Side-chain swaps in a minibinder against an Agromyces ABM domain-containing protein

A helical phenylalanine marks the binding site on the target, an ABM domain-containing protein from Agromyces, with methionines, a leucine and a second phenylalanine nearby and charged residues around them. The starting binder, 89 residues long, met this surface mainly through its first and fourth helices. All structures and binding effects described here were computed, and none was measured.

The target sequence, possibly one domain of the protein, was: MRRIGDCRTARDRRSLWAAPPSAPISSTRKWCDMAIKVIIEMKAQPGRRDELRRLLDDLVATRGRGRRGFLGSTRYEVLDDPDLLVEIADWDSVEARMEHLEDAMATNAFGPLAELMAEPFRVTVVSPLE

The starting binder sequence was: MDFLKVLLGIILVVRARMFGSDPEDSSKNEAKARSIAEENGAEEEFERFMRDLDGLDPESPSYYDALFNAAVRFLQRVRRKLRRRRRRR

Here is the predicted structure of the unmutated complex.
């Protein structure tokens, strides 16, 4: 069951729960290595946007700062929607961000996020127009 | 409902999709996660979660986000179900 176009092609025959990430193999789509911005739109439960923002701040402080390829992020309020929060993050590559998401899946952040969010989030991965 | 067990089962399924696990191991992990969801009254939500996963494009640069989001959606459905049962008239 191999995914075509996956930035990762290393065979990870070990098991279980904690296979360490292999170095990526570069037979990849051209976007895997380019710098990107990630635009994440999150709608909080009514009145809980500040709680959501603080949870995300904690996650960045513990998981994102110093992560390989993470260049920083900024969070925005949406002026006509008090429950909506937008984050724009800069990453060196899609691959670096994929590694971050793999690590995030090893935490129990799902529960708190699902509690604070009113609906699933929306993600747009973009690169600059030349 | 043992929410932690259900969550761990979902996480195992998502990670198997991320790492491209062997088909037999993936099938076994999915069956285990399904059984846990059934034991905890969340079988319908689990089947929808699996349909959500199966509909995703593995070649998308946001594929991992979509996997994560499917897990979030699952948990939100389960929590709404539990809240309805506690407040049922």

Every swap was made in the binder, and each variant was compared with its parent, the best design up to that point.

The predicted verdict on Met18Ala + Pro61Lys + Arg79Met was much weaker binding. Met18, in helix 1, had packed against target Glu102 and Met105 and hydrogen-bonded to Arg3 through backbone. The loop residue Pro61 had rested on target Trp31, and Arg79, in helix 4, had contacted Gly111 and paired with Glu115. The variant could not be placed reliably. Giving up packing and a salt bridge together was plausibly costly, but no single swap could be blamed.

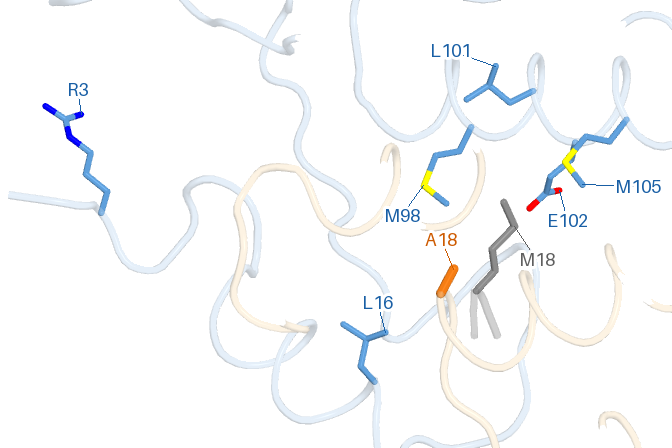
Met18Ala near target Arg3, Glu102 and Met105, with the old side chain gray, the new one orange and target residues blue. Each close-up shows one of several predicted models, with close polar atoms joined by dashes; a bond that most other predictions lack is treated as absent in the text.

Phe19Lys improved predicted affinity and was carried forward. In helix 1, the phenylalanine had lain against target Glu102, whereas the lysine packed on Met98. The binder shifted, bringing its Ile10 and Val14 onto target Phe110 and its Ile11 onto Asn108. A flexible, positive side chain may have suited the acidic neighborhood better than a ring, although no salt bridge appeared and the benefit may have come from the repositioning.

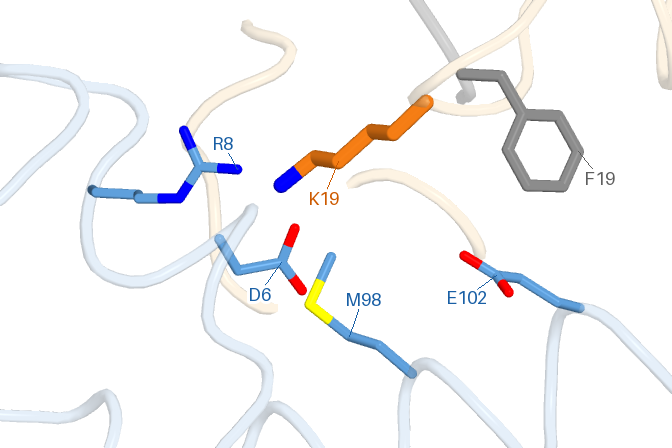
Phe19Lys with target Asp6, Arg8, Met98 and Glu102.

Binding after Asp65Gly + Phe68Tyr + Asn69Leu was predicted to fall sharply. All three positions lay in helix 4. Asp65 had formed a salt bridge with target Arg97, Phe68 had packed among Phe110, Leu113 and Phe121, and Asn69 had hydrogen-bonded to the Phe121 backbone. No dependable arrangement of the complex emerged. Glycine and leucine could not reproduce those polar interactions, and tyrosine brought a hydroxyl to a nonpolar patch, so any of the three might have contributed.

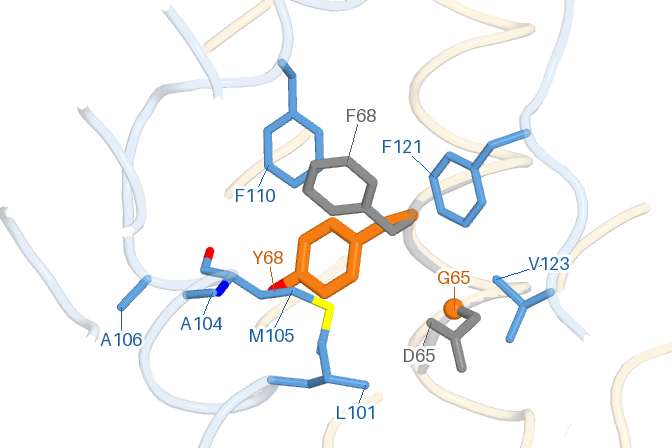
Phe68Tyr and Asp65Gly laid onto the earlier design's pose, near target Leu101, Phe110, Phe121 and Val123.

For the modelled complex, Val14Met + Glu59Asp + Asn69Arg was a strongly affinity-reducing change. Val14, in helix 1, had fitted against target Met105 and Phe110, while Glu59, in a loop, only grazed Thr9 and Trp31. Asn69 had sat against Pro120 and Phe121. The variant's placement was too uncertain for contacts to be assigned, but the longer methionine and arginine may have crowded positions that shorter residues already filled.

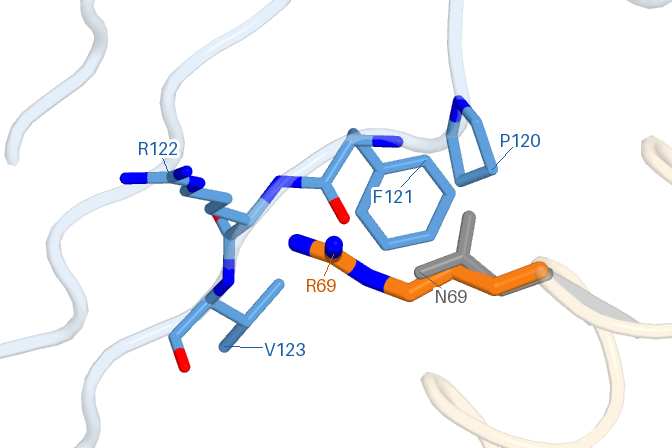
Asn69Arg laid onto the earlier design's pose, beside target Pro120, Phe121, Arg122 and Val123.

The verdict on Phe68Ile was improved predicted binding, and this variant became the parent. The isoleucine kept the contacts with target Phe110 and Phe121 and exchanged Leu113 for Met105. Binder Val72 took up Leu113 and Pro61 reached Val125, although Val14 left Phe110. The patch apparently did not require a ring at this position, and a compact, branched hydrocarbon may have let neighboring residues settle more comfortably.

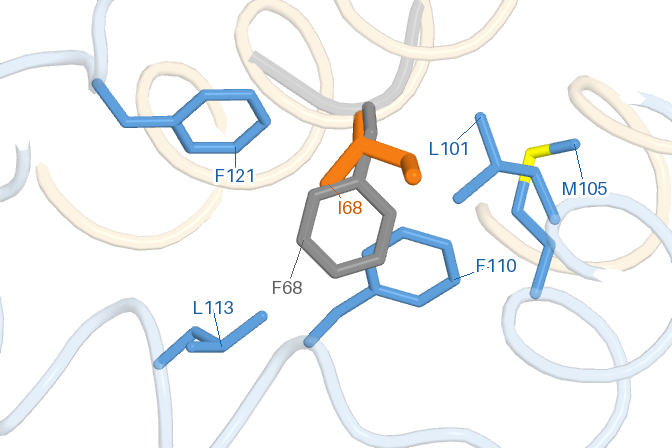
Phe68Ile among target Leu101, Met105, Phe110, Leu113 and Phe121.

Tyr64Phe greatly weakened predicted affinity. The helix 4 tyrosine had packed on target Met98, Leu101, Glu102 and Met105 and hydrogen-bonded to Glu102. Phenylalanine retained the three hydrophobic partners but lost Glu102, and binder Leu67 came away from Met105. Since only a hydroxyl had been removed, the result suggested that this position favored a ring with a polar tip, suited to the boundary between nonpolar and acidic surface.

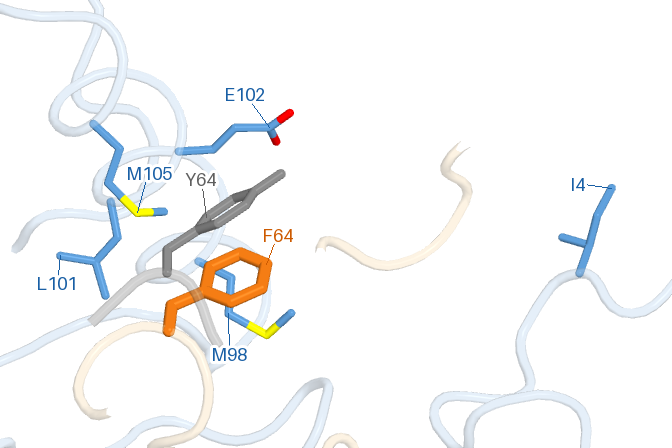
Tyr64Phe beside target Met98, Leu101, Glu102 and Met105.

Binding after Glu59Asp + Ala71Phe + Leu75Gln was predicted to improve, and all three swaps were retained. Where Glu59 had only brushed target Trp31, Asp59 formed a salt bridge with Arg29. In helix 4, Ala71 had touched Phe110 alone, while Phe71 covered Met105, Phe110 and Gly111. Gln75 gave up the leucine's contact with Phe110, stayed on Ala114, and hydrogen-bonded to Glu115 and the Gly111 backbone.

The binder moved as well. Its Ile11 gained target Met105, Arg15 gained Ala106 and Ile68 gained Leu101, while the losses included the hydrogen bond from Tyr64 to Glu102. A larger ring over the nonpolar center and an amide at its polar edge made chemical sense, but the credit could not be divided among the swaps.

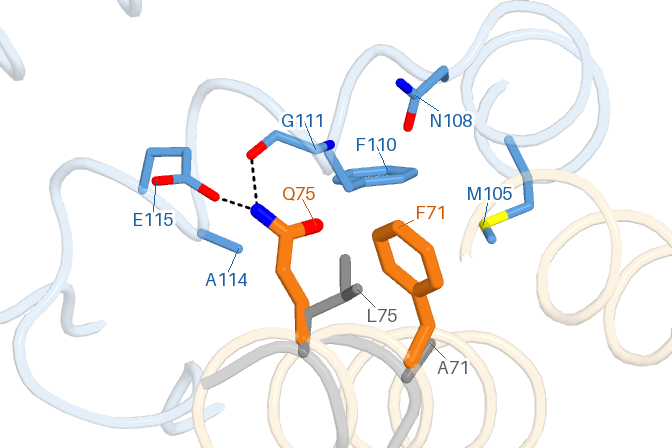
Leu75Gln and Ala71Phe, with the old binder laid onto the new pose, near target Met105, Phe110, Gly111 and Glu115.

Arg15Glu + Ser60Ala + Tyr64Phe was an affinity-reducing change in the computed complex. Contacts at these positions scarcely changed: residue 15, in helix 1, still met target Ala106, loop residue 60 still skimmed Trp31, and residue 64 still packed on Met98 and Leu101. Binder Val72 lost target Pro120. The charge reversal or the missing tyrosine hydroxyl may have mattered, but this parent already lacked the Glu102 hydrogen bond, so its loss could not be the explanation.

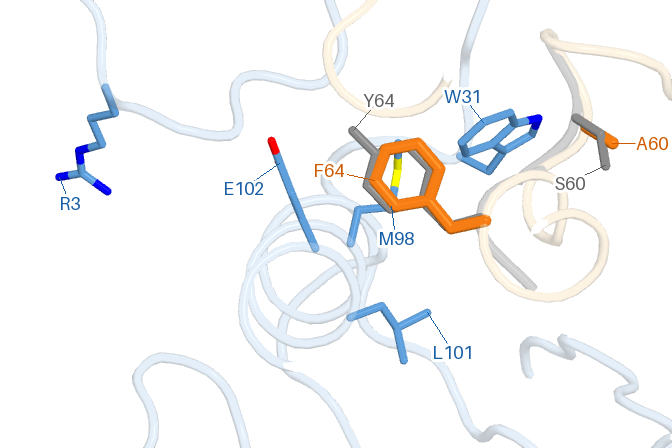
Tyr64Phe and Ser60Ala with target Trp31, Met98, Leu101 and Glu102.

The predicted verdict on Pro58Leu + Pro61Glu + Tyr64Arg was weaker binding. In the loop, Leu58 lost the proline's faint touch on target Thr9, and residue 61 moved from Trp31 to Val125 as the binder shifted. Arg64 formed a salt bridge with Glu102 and kept Met98, but no longer reached Leu101. The new ion pair seemingly did not make up for losing the ring, the two loop-stiffening prolines, or both.

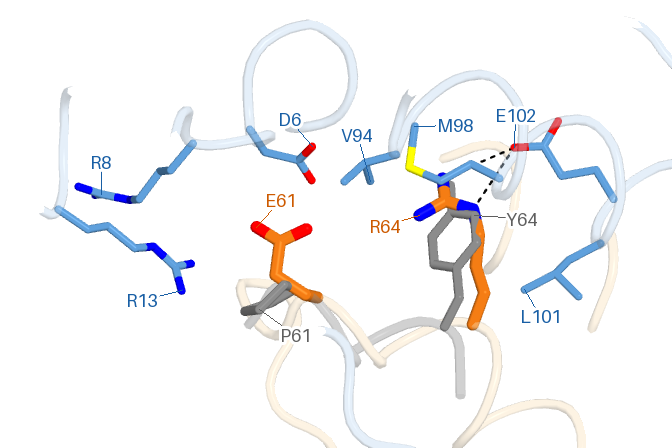
Tyr64Arg and Pro61Glu near target Val94, Met98, Leu101 and Glu102.

Pro58Thr + Tyr64Gln + Ile68Lys weakened predicted affinity severely. Pro58 had been marginal to the interface, but Tyr64 and Ile68 together had covered target Met98, Leu101, Phe110 and Phe121. The variant found no trustworthy binding position. Polar replacements probably suited this hydrophobic surface poorly, particularly a lysine whose charge would have been expensive to bury.

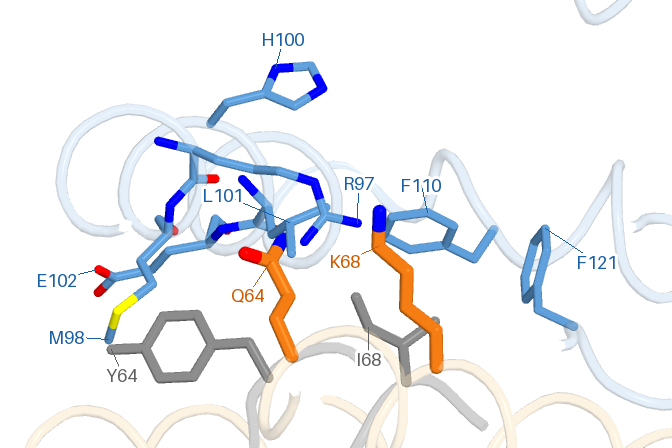
Tyr64Gln and Ile68Lys laid onto the earlier design's pose, near target Met98, Leu101, Phe110 and Phe121.

Binding after Ser60Phe was predicted to decline. The loop serine had made only glancing contact with target Trp31, and the phenylalanine made no lasting contact at all, despite the aromatic neighbor. The contacts did little to explain the decline, though a bulky, exposed ring may have disturbed the loop.

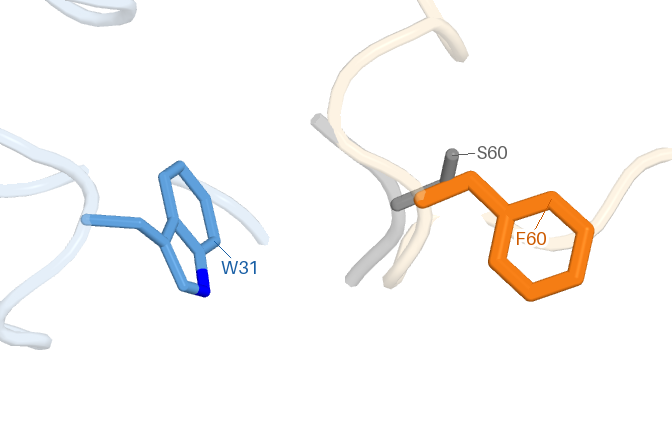
Ser60Phe with target Trp31.

Ser26Ile was essentially affinity-neutral in the modelled complex, and the parent was kept. Neither residue at this helix 2 position engaged the target consistently, so the added hydrophobic bulk presumably had nothing there to bind.

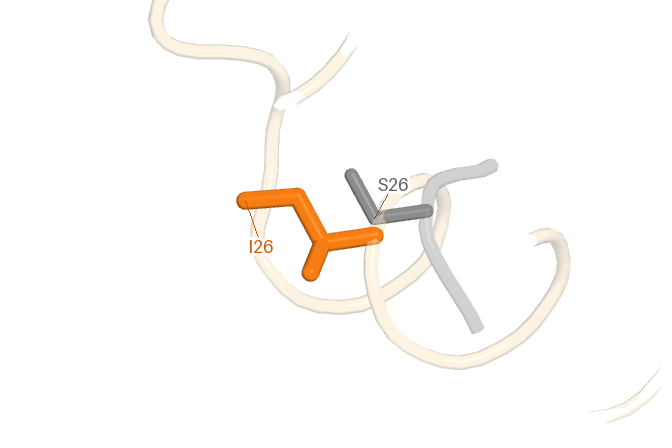
Ser26Ile, with no target residue close enough to be drawn.

The verdict on Leu12Ser + Ile68Leu + Phe71Ala was poorer predicted binding. Position 12, in helix 1, had no stable target contact in either form. Leu68 kept target Phe110 and Phe121 and traded Leu101 for Met105. Ala71 retained only a trace of contact with Met105, abandoning Phe110 and Gly111, and binder Val72 lost Pro120. Removal of the ring was the most evident loss of packing, although it was not tested alone.

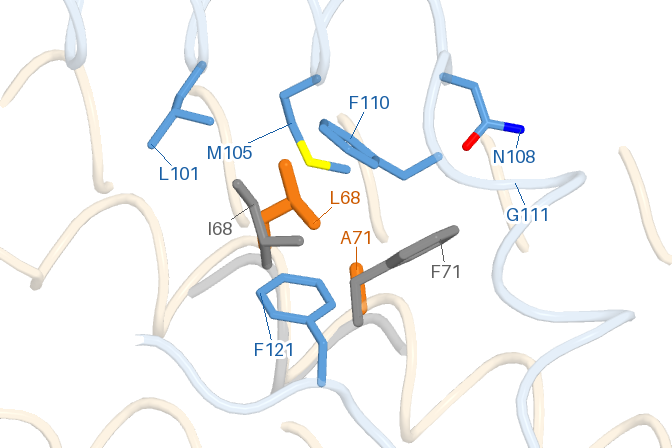
Ile68Leu and Phe71Ala among target Leu101, Met105, Phe110, Gly111 and Phe121.

Val14Thr + Lys19Arg + Asp22Asn lowered predicted affinity by a wide margin. Thr14 still packed on target Met105, Arg19 lay against Glu102 where the lysine had by now only brushed it, and the loop residue Asn22 newly reached Trp17. The binder shifted, with Val72 leaving target Pro120 and Gln76 exchanging Glu119 for Ala114. Placing a hydroxyl against methionine may have been unfavorable, but the contacts did not account for so large a drop.

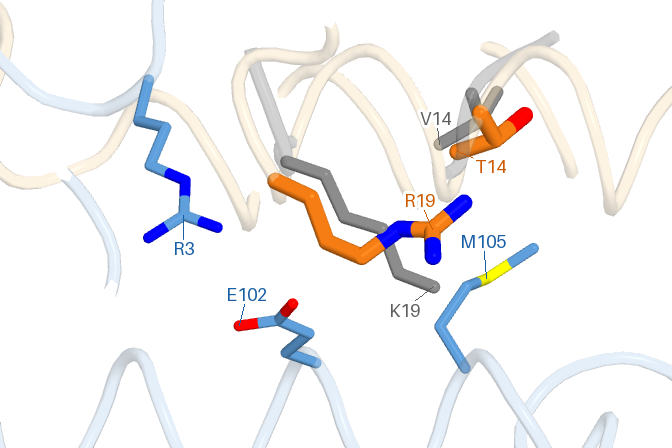
Lys19Arg and Val14Thr near target Arg3, Glu102 and Met105.

Binding after Arg79Ala was predicted to weaken. The arginine had both packed against target Glu115 and formed a salt bridge with it, whereas alanine held no contact with the target. Binder Val72 also lost Pro120. As a lone swap, this supported the value of a long, positive side chain at this end of the helix 4 interface.

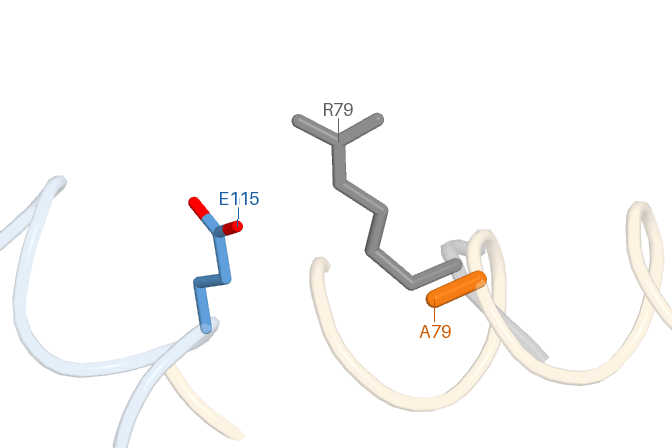
Arg79Ala opposite target Glu115.

In the computed complex, Gly20Ala was close to affinity-neutral and was not adopted. The loop glycine had grazed target Asp12, and the alanine instead grazed Arg2 and Ala10. Such peripheral contacts apparently counted for little.

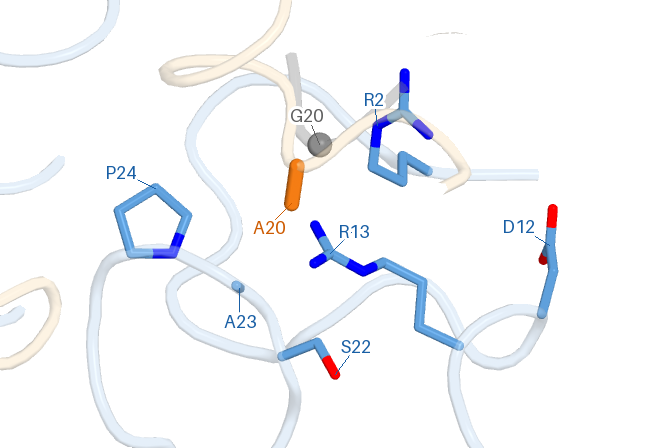
Gly20Ala near target Arg2, Asp12 and Arg13.

The predicted verdict on Asp65Glu was far weaker binding. Glutamate preserved the salt bridge with target Arg97 and the packing on Val123, and added Leu101 and Phe121. Elsewhere, binder Pro61 and Gln76 gained contacts, but Val72 lost target Pro120 and Gln75 lost its hydrogen bond to Gly111. The extra methylene may have pushed a charged group against nonpolar surface and nudged helix 4 out of place. The right charge and added contacts were evidently not enough.

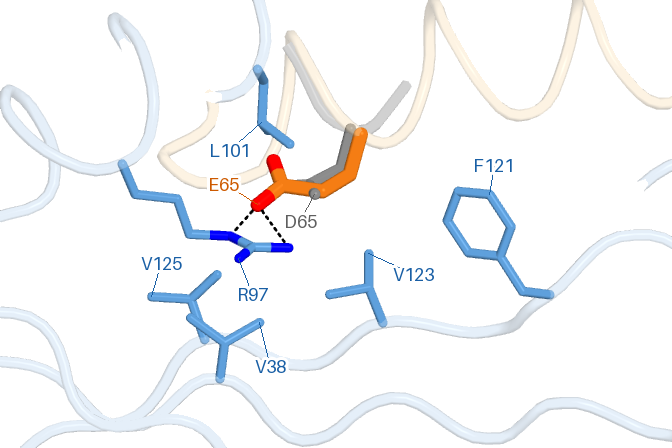
Asp65Glu with target Arg97, Leu101, Phe121 and Val123.

The best design overall carried Phe19Lys + Glu59Asp + Phe68Ile + Ala71Phe + Leu75Gln. It was predicted to bind far better than the starting binder, and its interface was modelled with confidence.

Its sequence was: MDFLKVLLGIILVVRARMKGSDPEDSSKNEAKARSIAEENGAEEEFERFMRDLDGLDPDSPSYYDALINAFVRFQQRVRRKLRRRRRRR

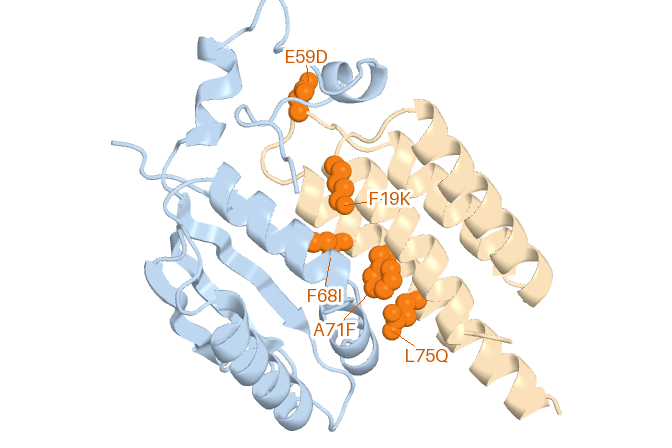
The whole final complex, with the target pale blue, the binder pale orange and side chains that differ from the start as orange spheres.

Taken together, the predictions favored a hydrophobic center carried by helix 4. Isoleucine at binder position 68 covered target Leu101, Phe110 and Phe121, phenylalanine at 71 covered Met105 and Phe110, and Val72 lay on Ala114, Pro120 and Phe121. Position 64 favored tyrosine over Met98 and Leu101. Helix 1 added nonpolar packing on Met105 through Ile11, Val14 and Met18, with lysine preferred to phenylalanine at the edge position 19.

Around that center, the predictions favored polar residues of matching charge and length, most clearly aspartate at 65 for target Arg97 and arginine at 79 for Glu115. Asp59 paired with target Arg29, while Asn69, Gln75 and Gln76 hydrogen-bonded to the target backbone, although none of these was tested alone, and neither was Phe71. The single swaps argued against lengthening Asp65, removing the Tyr64 hydroxyl, truncating Arg79 or placing a bulky ring at 60. The combined swaps suggested, less firmly, avoiding polar or charged groups at 14 and 68 and a small residue at 71.